# Mutating a nanobody against an XRE family regulator

The target is an XRE family transcriptional regulator from Oxalobacteraceae: MSFLKDLTASPSYNPNRVLDAIIAKLDLKNDAALSRALEVAPPVISKIRHNTLPIGATILIRMHEISDYSIRELRDLMTH

The starting nanobody, numbered sequentially along its chain: QVQLQESGGGLVQAGGSLRLSCAASGRTSLVKQMGWFRQAPGKEREFVAAIILDDGITYDADSVKGRFAISRDNAKNTVYLQMNSLKPEDTAVYYCAAKFGRRPNPDPEYYIYWGQGTQVTVSS

The two are predicted to dock like this:
Amino acid sequence: MSFLKDLTASPSYNPNRVLDAIIAKLDLKNDAALSRALEVAPPVISKIRHNTLPIGATILIRMHEISDYSIRELRDLMTH
Amino acid sequence: QVQLQESGGGLVQAGGSLRLSCAASGRTSLVKQMGWFRQAPGKEREFVAAIILDDGITYDADSVKGRFAISRDNAKNTVYLQMNSLKPEDTAVYYCAAKFGRRPNPDPEYYIYWGQGTQVTVSS
Repeated sequence: MSFLKDLTASPSYNPNRVLDAIIAKLDLKNDAALSRALEVAPPVISKIRHNTLPIGATILIRMHEISDYSIRELRDLMTH
Repeated sequence: QVQLQESGGGLVQAGGSLRLSCAASGRTSLVKQMGWFRQAPGKEREFVAAIILDDGITYDADSVKGRFAISRDNAKNTVYLQMNSLKPEDTAVYYCAAKFGRRPNPDPEYYIYWGQGTQVTVSS
């Protein structure tokens, strides 16, 4: 997933957009439900939203698995 | 939303068998895994067994291994729990649960949808 380093460092990087898209697609109530769907601790979602933890390969694969978005679709959703 | 409805609970003597059913309805296309949990009075909710719906791979708790079997019928959006050689210790409310991920993680915190539960009582 070499594109993740470049993308998450880019000024066009928008982690909130991909998180919100997955929440909408799965009809989840909130970030706590998203953290349960991704099987991560709730602070991980907050850190991603606030750019203190970039989306890594493990989380990207989990996003693909729970949402059925392709990796290409997820990459596109990670930008403004 | 996904709705889960359990059925098949009841009273049975030790050594007997029961088959639980859980029918899923609603937006089921994104559900990747379904499983069974149970909760006895005064105890924490405990994992029993789960199945990954697309390939049929199952896993179960050590306490039920060899006695319980989970299966699915994808055409009916239903999973089953066949419970054999029942013991009084199996007495509990049994809950069906569903999640979007495929990882075999038995933690109930990661299951998104839950049924209302069905009582299983095993008399000695």

All structures and binding effects here are computed, not measured.

## 1. Position 110

The nanobody's Tyr110, in CDR3, rests against the target's Arg36 and Glu39. Does phenylalanine in its place enhance binding?

Prediction: No, binding is essentially unaltered.

Phe110 keeps both contacts, so the hydroxyl seems dispensable. The starting design stays.

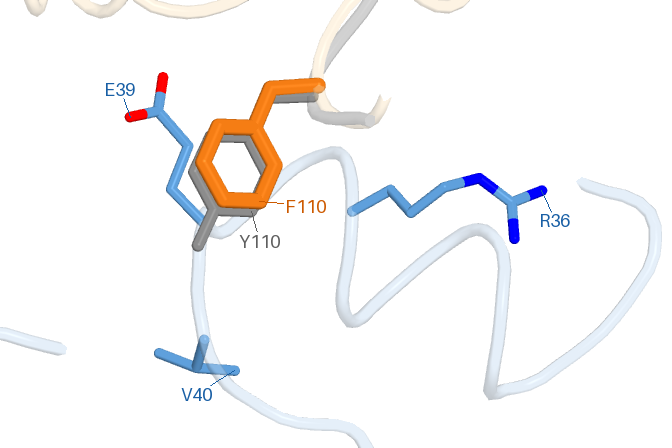
Phenylalanine (new side chain, orange) in place of Tyr110 (old, gray), with the target's Arg36, Glu39 and Val40 (blue). The close-ups each come from a single predicted structure, whose polar contacts are dashed; some don't hold up in repeat predictions, and the text doesn't count them.

## 2. Positions 30, 110 and 112

This mutant has phenylalanine in place of both Leu30 and Tyr110, and valine in place of Ile112. Leu30, in CDR1, touches the target's Leu26 and Asp68, while Ile112, in CDR3, meets Arg36 and Ala37. How does it fare?

Prediction: It fares better and becomes the best design so far.

Phe30 lies against the target's Lys25, Leu26 and Ser67, Val112 adds Ala33, and Phe110 keeps only Glu39. Since Phe110 alone changed little, the gain probably involves position 30, position 112 or both.

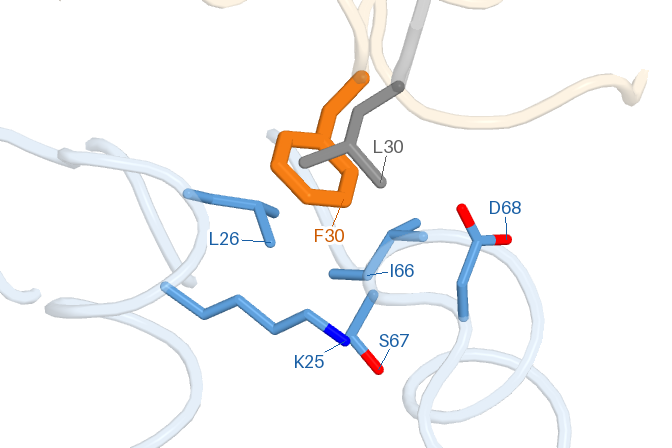
Phenylalanine in place of Leu30, with the target's Lys25, Leu26, Ser67 and Asp68.

## 3. Positions 30, 100 and 110

Leucine goes in place of Phe30, Phe100 and Phe110. Phe100, in CDR3, covers the target's hydrophobic Leu26, Leu28, Ala37 and Ile66, and the other rings sit as just described. Is binding tighter or looser than in the best design so far?

Prediction: Far looser, and the mutant is dropped.

No reliable bound structure emerges. Leucine may cover too little surface to replace these rings, though no single mutation can be blamed.

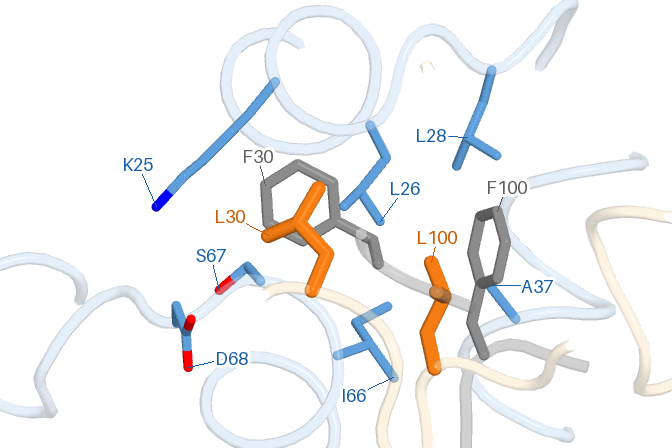
Leucine in place of Phe30 and Phe100, with the target's Lys25, Leu26, Leu28, Ala37 and Ile66.

## 4. Positions 27 and 30

Arg27, in CDR1, hydrogen-bonds to the target's Lys25 backbone and touches Asp27, while Phe30 lies on Lys25, Leu26 and Ser67. Does binding rise with serine in place of Arg27 and tryptophan in place of Phe30?

Prediction: No, it stays flat, and neither mutation is kept.

Ser27 hydrogen-bonds to the target's Asp27, while Trp30 takes over the bond to Lys25 and also reaches Asp68. The nanobody's Lys32 loses its bond to the Glu65 backbone. Gains and losses may cancel.

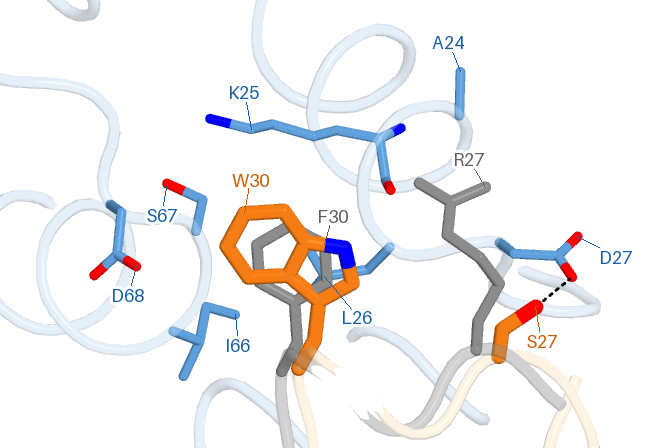
Serine in place of Arg27 and tryptophan in place of Phe30, with the target's Lys25, Leu26, Asp27 and Asp68.

## 5. Positions 33 and 100

Gln33, in CDR1, has no lasting target contact, while Phe100 covers the hydrophobic patch around the target's Leu26. Is binding enhanced by threonine in place of Gln33 and tyrosine in place of Phe100?

Prediction: No, it is diminished, so the pair is set aside.

Tyr100 touches the same residues, and Thr33 stays clear of the target. Elsewhere, polar contacts shuffle and Val112 leaves the target's Ala37. The contacts offer no clear explanation.

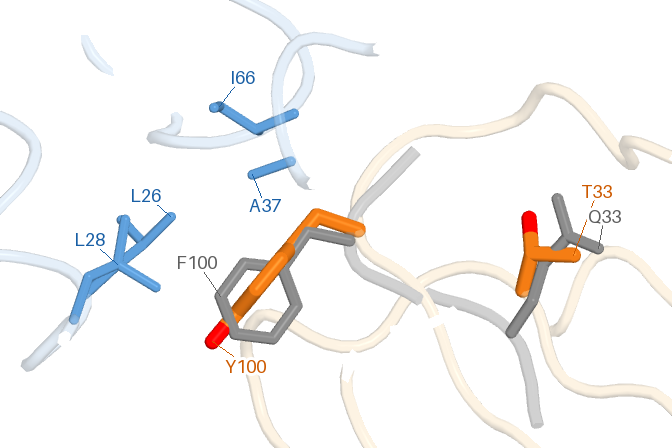
Tyrosine in place of Phe100 and threonine in place of Gln33, with the target's Leu26, Leu28, Ala37 and Ile66.

## 6. Positions 27 and 103

Arg27 touches the target's Lys25 and Asp27. Arg103, in CDR3, forms salt bridges with Glu39 and Glu65 while lying against the like-charged Arg62. How does the nanobody fare with glycine in place of Arg27 and serine in place of Arg103?

Prediction: It fares worse, and both arginines stay.

Gly27 makes no steady contact, and Ser103 only grazes Glu39. Losing the salt bridges is a plausible cost, but position 27 may contribute.

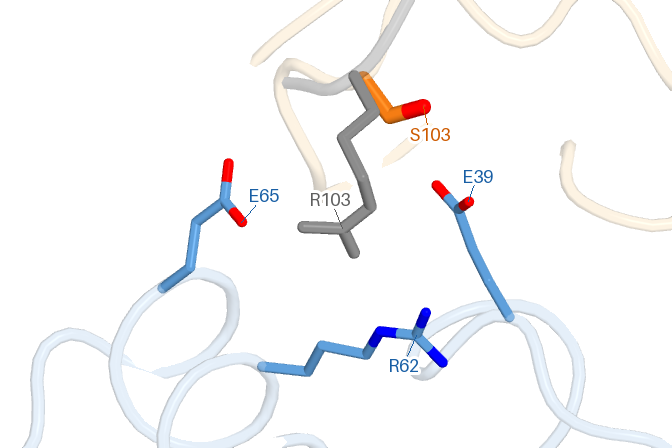
Serine in place of Arg103, with the target's Glu39, Arg62 and Glu65.

## 7. Position 30

Phe30 rests on the target's Lys25, Leu26 and Ser67. Does tyrosine in its place tighten or loosen binding?

Prediction: Neither; it binds about as well, and Phe30 stays.

The contacts are unchanged. Together with the tryptophan mutant, this suggests the site accepts various aromatic rings.

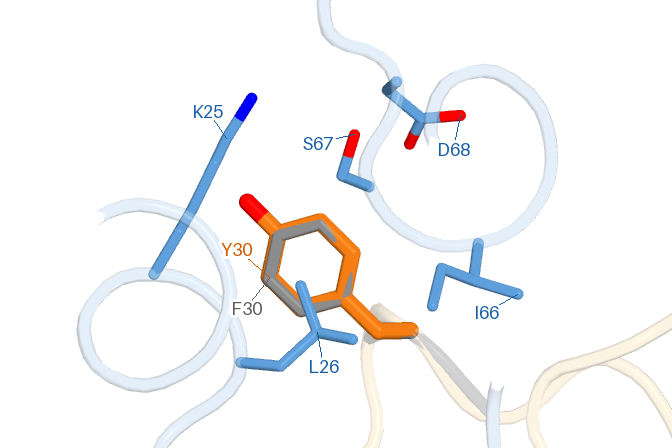
Tyrosine in place of Phe30, with the target's Lys25, Leu26 and Ser67.

## 8. Position 103

Arg103 pairs with the target's Glu39 and Glu65. Does binding rise with lysine in its place?

Prediction: No, it falls sharply, and lysine is rejected.

The mutant has no dependable docked position, so positive charge alone appears insufficient. Arginine's broad guanidinium group may suit these glutamates better, though that does not explain why lysine fares worse than the mutant carrying serine.

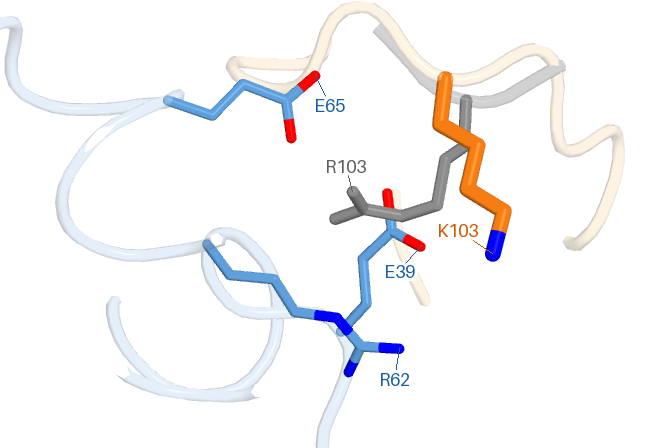
Lysine in place of Arg103, with the target's Glu39, Arg62 and Glu65.

## 9. Positions 99 and 110

Lys99, in CDR3, forms a salt bridge with the target's Glu39, which Phe110 also touches. Do tyrosine in place of Lys99 and asparagine in place of Phe110 enhance binding?

Prediction: No, it is greatly diminished, and neither is retained.

The complex cannot be modelled with confidence. Glu39 is deprived of a charged partner and a neighbouring ring at once, and either could matter.

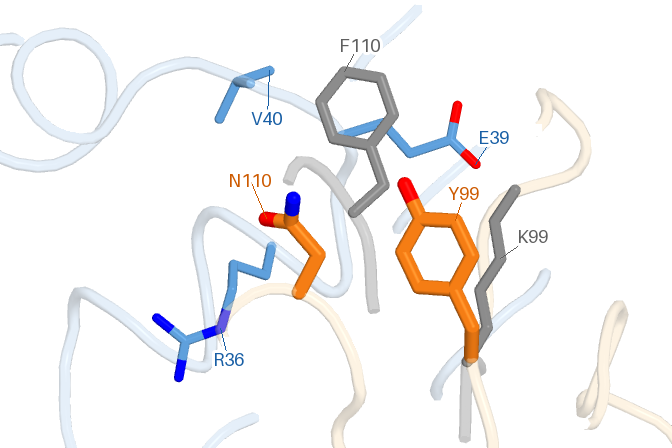
Tyrosine in place of Lys99 and asparagine in place of Phe110, with the target's Arg36, Glu39 and Val40.

## 10. Positions 111 and 112

Tyr111, in CDR3, just brushes the target's Arg36, while Val112 meets Ala33, Arg36 and Ala37. How does a mutant fare with phenylalanine in place of Tyr111 and methionine in place of Val112?

Prediction: About equally, so the best design so far stands.

Phe111 remains peripheral, and Met112 keeps Ala33 and Arg36 but loses Ala37. This edge seems tolerant of modest hydrophobic changes.

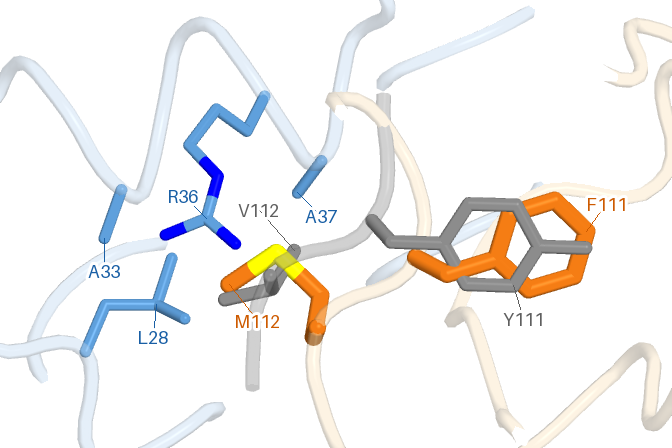
Phenylalanine in place of Tyr111 and methionine in place of Val112, with the target's Ala33, Arg36 and Ala37.

## 11. Positions 27, 109 and 111

Here proline goes in place of Arg27, leucine in place of Glu109 and arginine in place of Tyr111. Arg27 contacts the target's Lys25 and Asp27; the other two, in CDR3, skim Arg36. Is binding tighter or looser?

Prediction: Much looser, and all three are discarded.

No convincing binding arrangement is found. Proline could distort CDR1, or the more positive CDR3 could repel the target's Arg36.

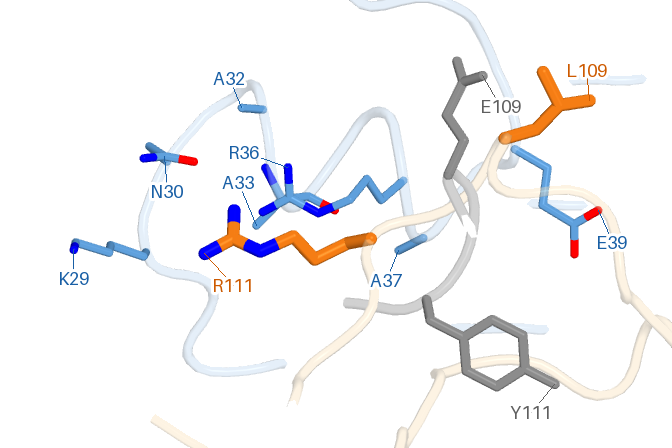
Leucine in place of Glu109 and arginine in place of Tyr111, laid onto the earlier design's pose, with the target's Ala33, Arg36 and Glu39.

## 12. Position 101

Gly101, in CDR3, makes only glancing contact with the target's Ala37, Glu39 and Ile66. Does binding rise with leucine in its place?

Prediction: Yes, by a large margin, making this the best design so far.

Leu101 nestles against the target's Leu38, Glu39, Arg62, Glu65 and Ile66. It probably fills space that glycine left empty, burying itself among hydrophobic groups and the carbon stems of charged side chains. The nanobody's Arg102 gains a backbone hydrogen bond to Glu65 and Asn105 bonds to Glu39, while Arg103 gives up its Glu65 salt bridge.

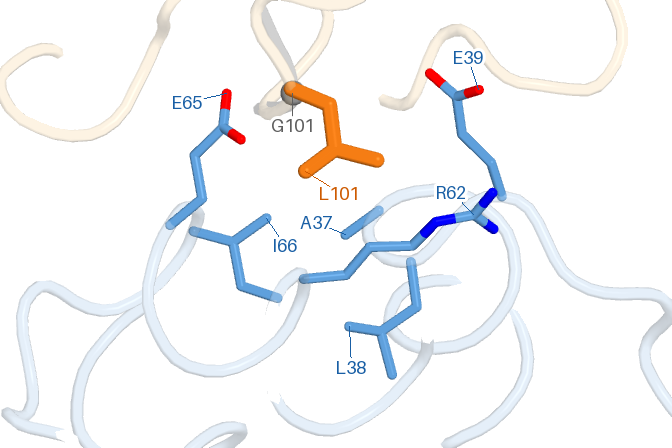
Leucine in place of Gly101, with the target's Leu38, Glu39, Arg62, Glu65 and Ile66.

## 13. Positions 100 and 105

Phe100 covers the target's Leu26, Leu28, Ala37 and Ile66, and Asn105, in CDR3, hydrogen-bonds to Glu39. Is binding enhanced by tyrosine in place of Phe100 and serine in place of Asn105?

Prediction: Yes, it is enhanced, and both mutations carry forward.

Tyr100 keeps all but Leu28, and Ser105 lets go of the target. New backbone hydrogen bonds link the nanobody's Gln1 to Asp27 and Tyr111 to Arg36, perhaps reflecting a better overall fit. Tyr100 also appeared in the poorer mutant 5, so its effect may depend on context, or the accompanying mutations may decide the result.

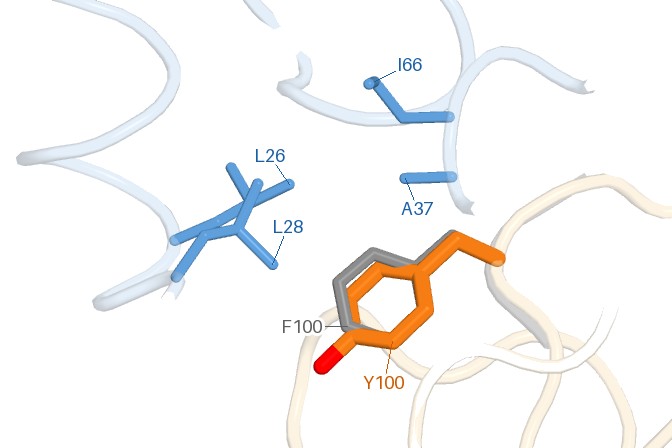
Tyrosine in place of Phe100, with the target's Leu26, Leu28, Ala37 and Ile66.

## 14. Position 103

Arg103 now lies against the target's Glu39 and forms a salt bridge with it, still close to Arg62. How does glutamine in its place fare?

Prediction: It fares worse, so arginine remains.

Gln103 scarcely reaches Glu39. The salt bridge apparently outweighs any repulsion from Arg62.

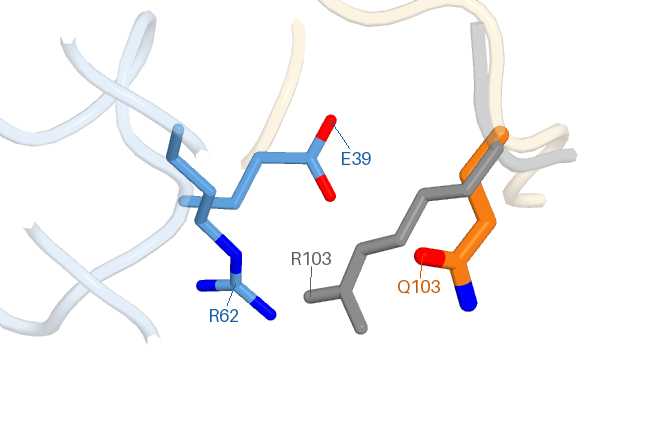
Glutamine in place of Arg103, with the target's Glu39 and Arg62.

## 15. Position 103

With serine in place of Arg103, the partner of the target's Glu39, is binding tighter or looser?

Prediction: Looser, and the mutation is not adopted.

Ser103 hardly meets Glu39, and the backbone bonds from the nanobody's Arg102 and Tyr111 disappear. Arginine may help seat the whole loop.

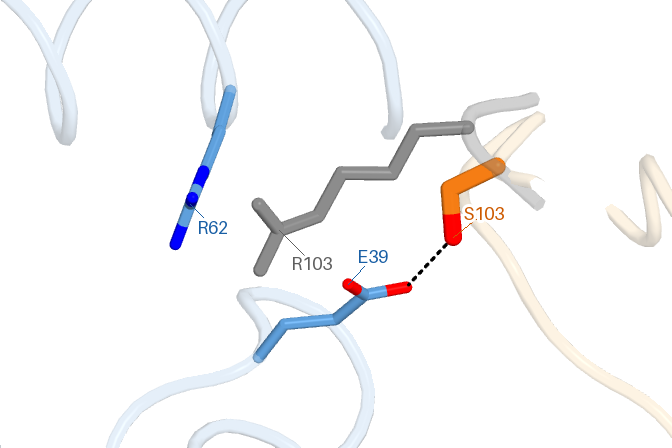
Serine in place of Arg103, with the target's Glu39 and Arg62.

## 16. Positions 33, 103 and 110

Gln33 has no regular target contact, while Arg103 and Phe110 both meet the target's Glu39. Does binding rise with alanine in place of Gln33, glycine in place of Arg103 and tyrosine in place of Phe110?

Prediction: No, it falls, and the mutant is left behind.

Tyr110 still touches Glu39, but neither Ala33 nor Gly103 holds the target, and Leu101 slips off Leu38. Given the single mutants, losing Arg103 is the likeliest cause.

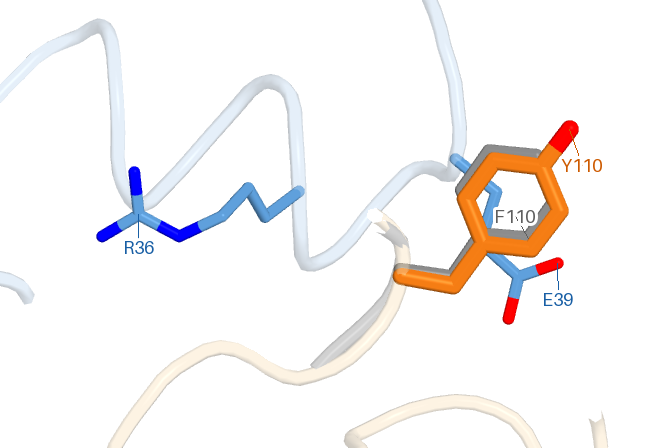
Tyrosine in place of Phe110, with the target's Arg36 and Glu39.

## What this target wants

The best design overall is mutant 13, predicted to bind far better than the start: QVQLQESGGGLVQAGGSLRLSCAASGRTSFVKQMGWFRQAPGKEREFVAAIILDDGITYDADSVKGRFAISRDNAKNTVYLQMNSLKPEDTAVYYCAAKYLRRPSPDPEFYVYWGQGTQVTVSS

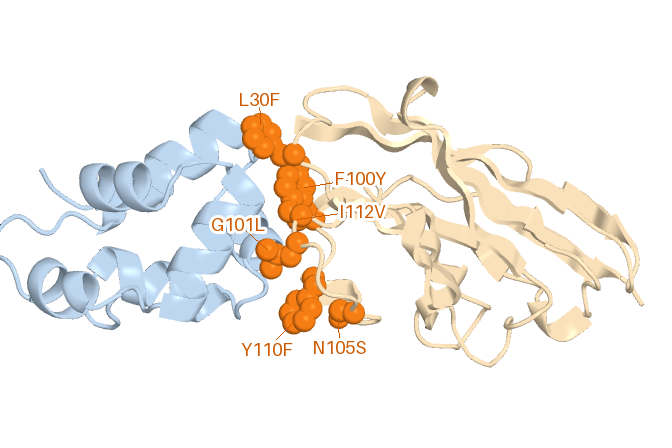
The final complex, with the target pale blue, the nanobody pale orange and side chains that differ from the start as orange spheres.

The predictions favor hydrophobic packing flanked by well-placed positive charges. The clearest gain comes from leucine at nanobody position 101, against the target's Leu38 and Ile66. Aromatic rings at 30 and 100 cover the area around the target's Leu26, while an aliphatic side chain at 112 suits Ala33 and Arg36.

Around the target's Glu39, the predictions favor arginine at 103, with lysine at 99 and phenylalanine or tyrosine at 110, although Lys99 was never changed alone. They argue against replacing Arg103, even with lysine, and against stripping out several rings at once. Proline at 27 and extra positive charge near the target's Arg36 also warrant caution, though they were only tried together.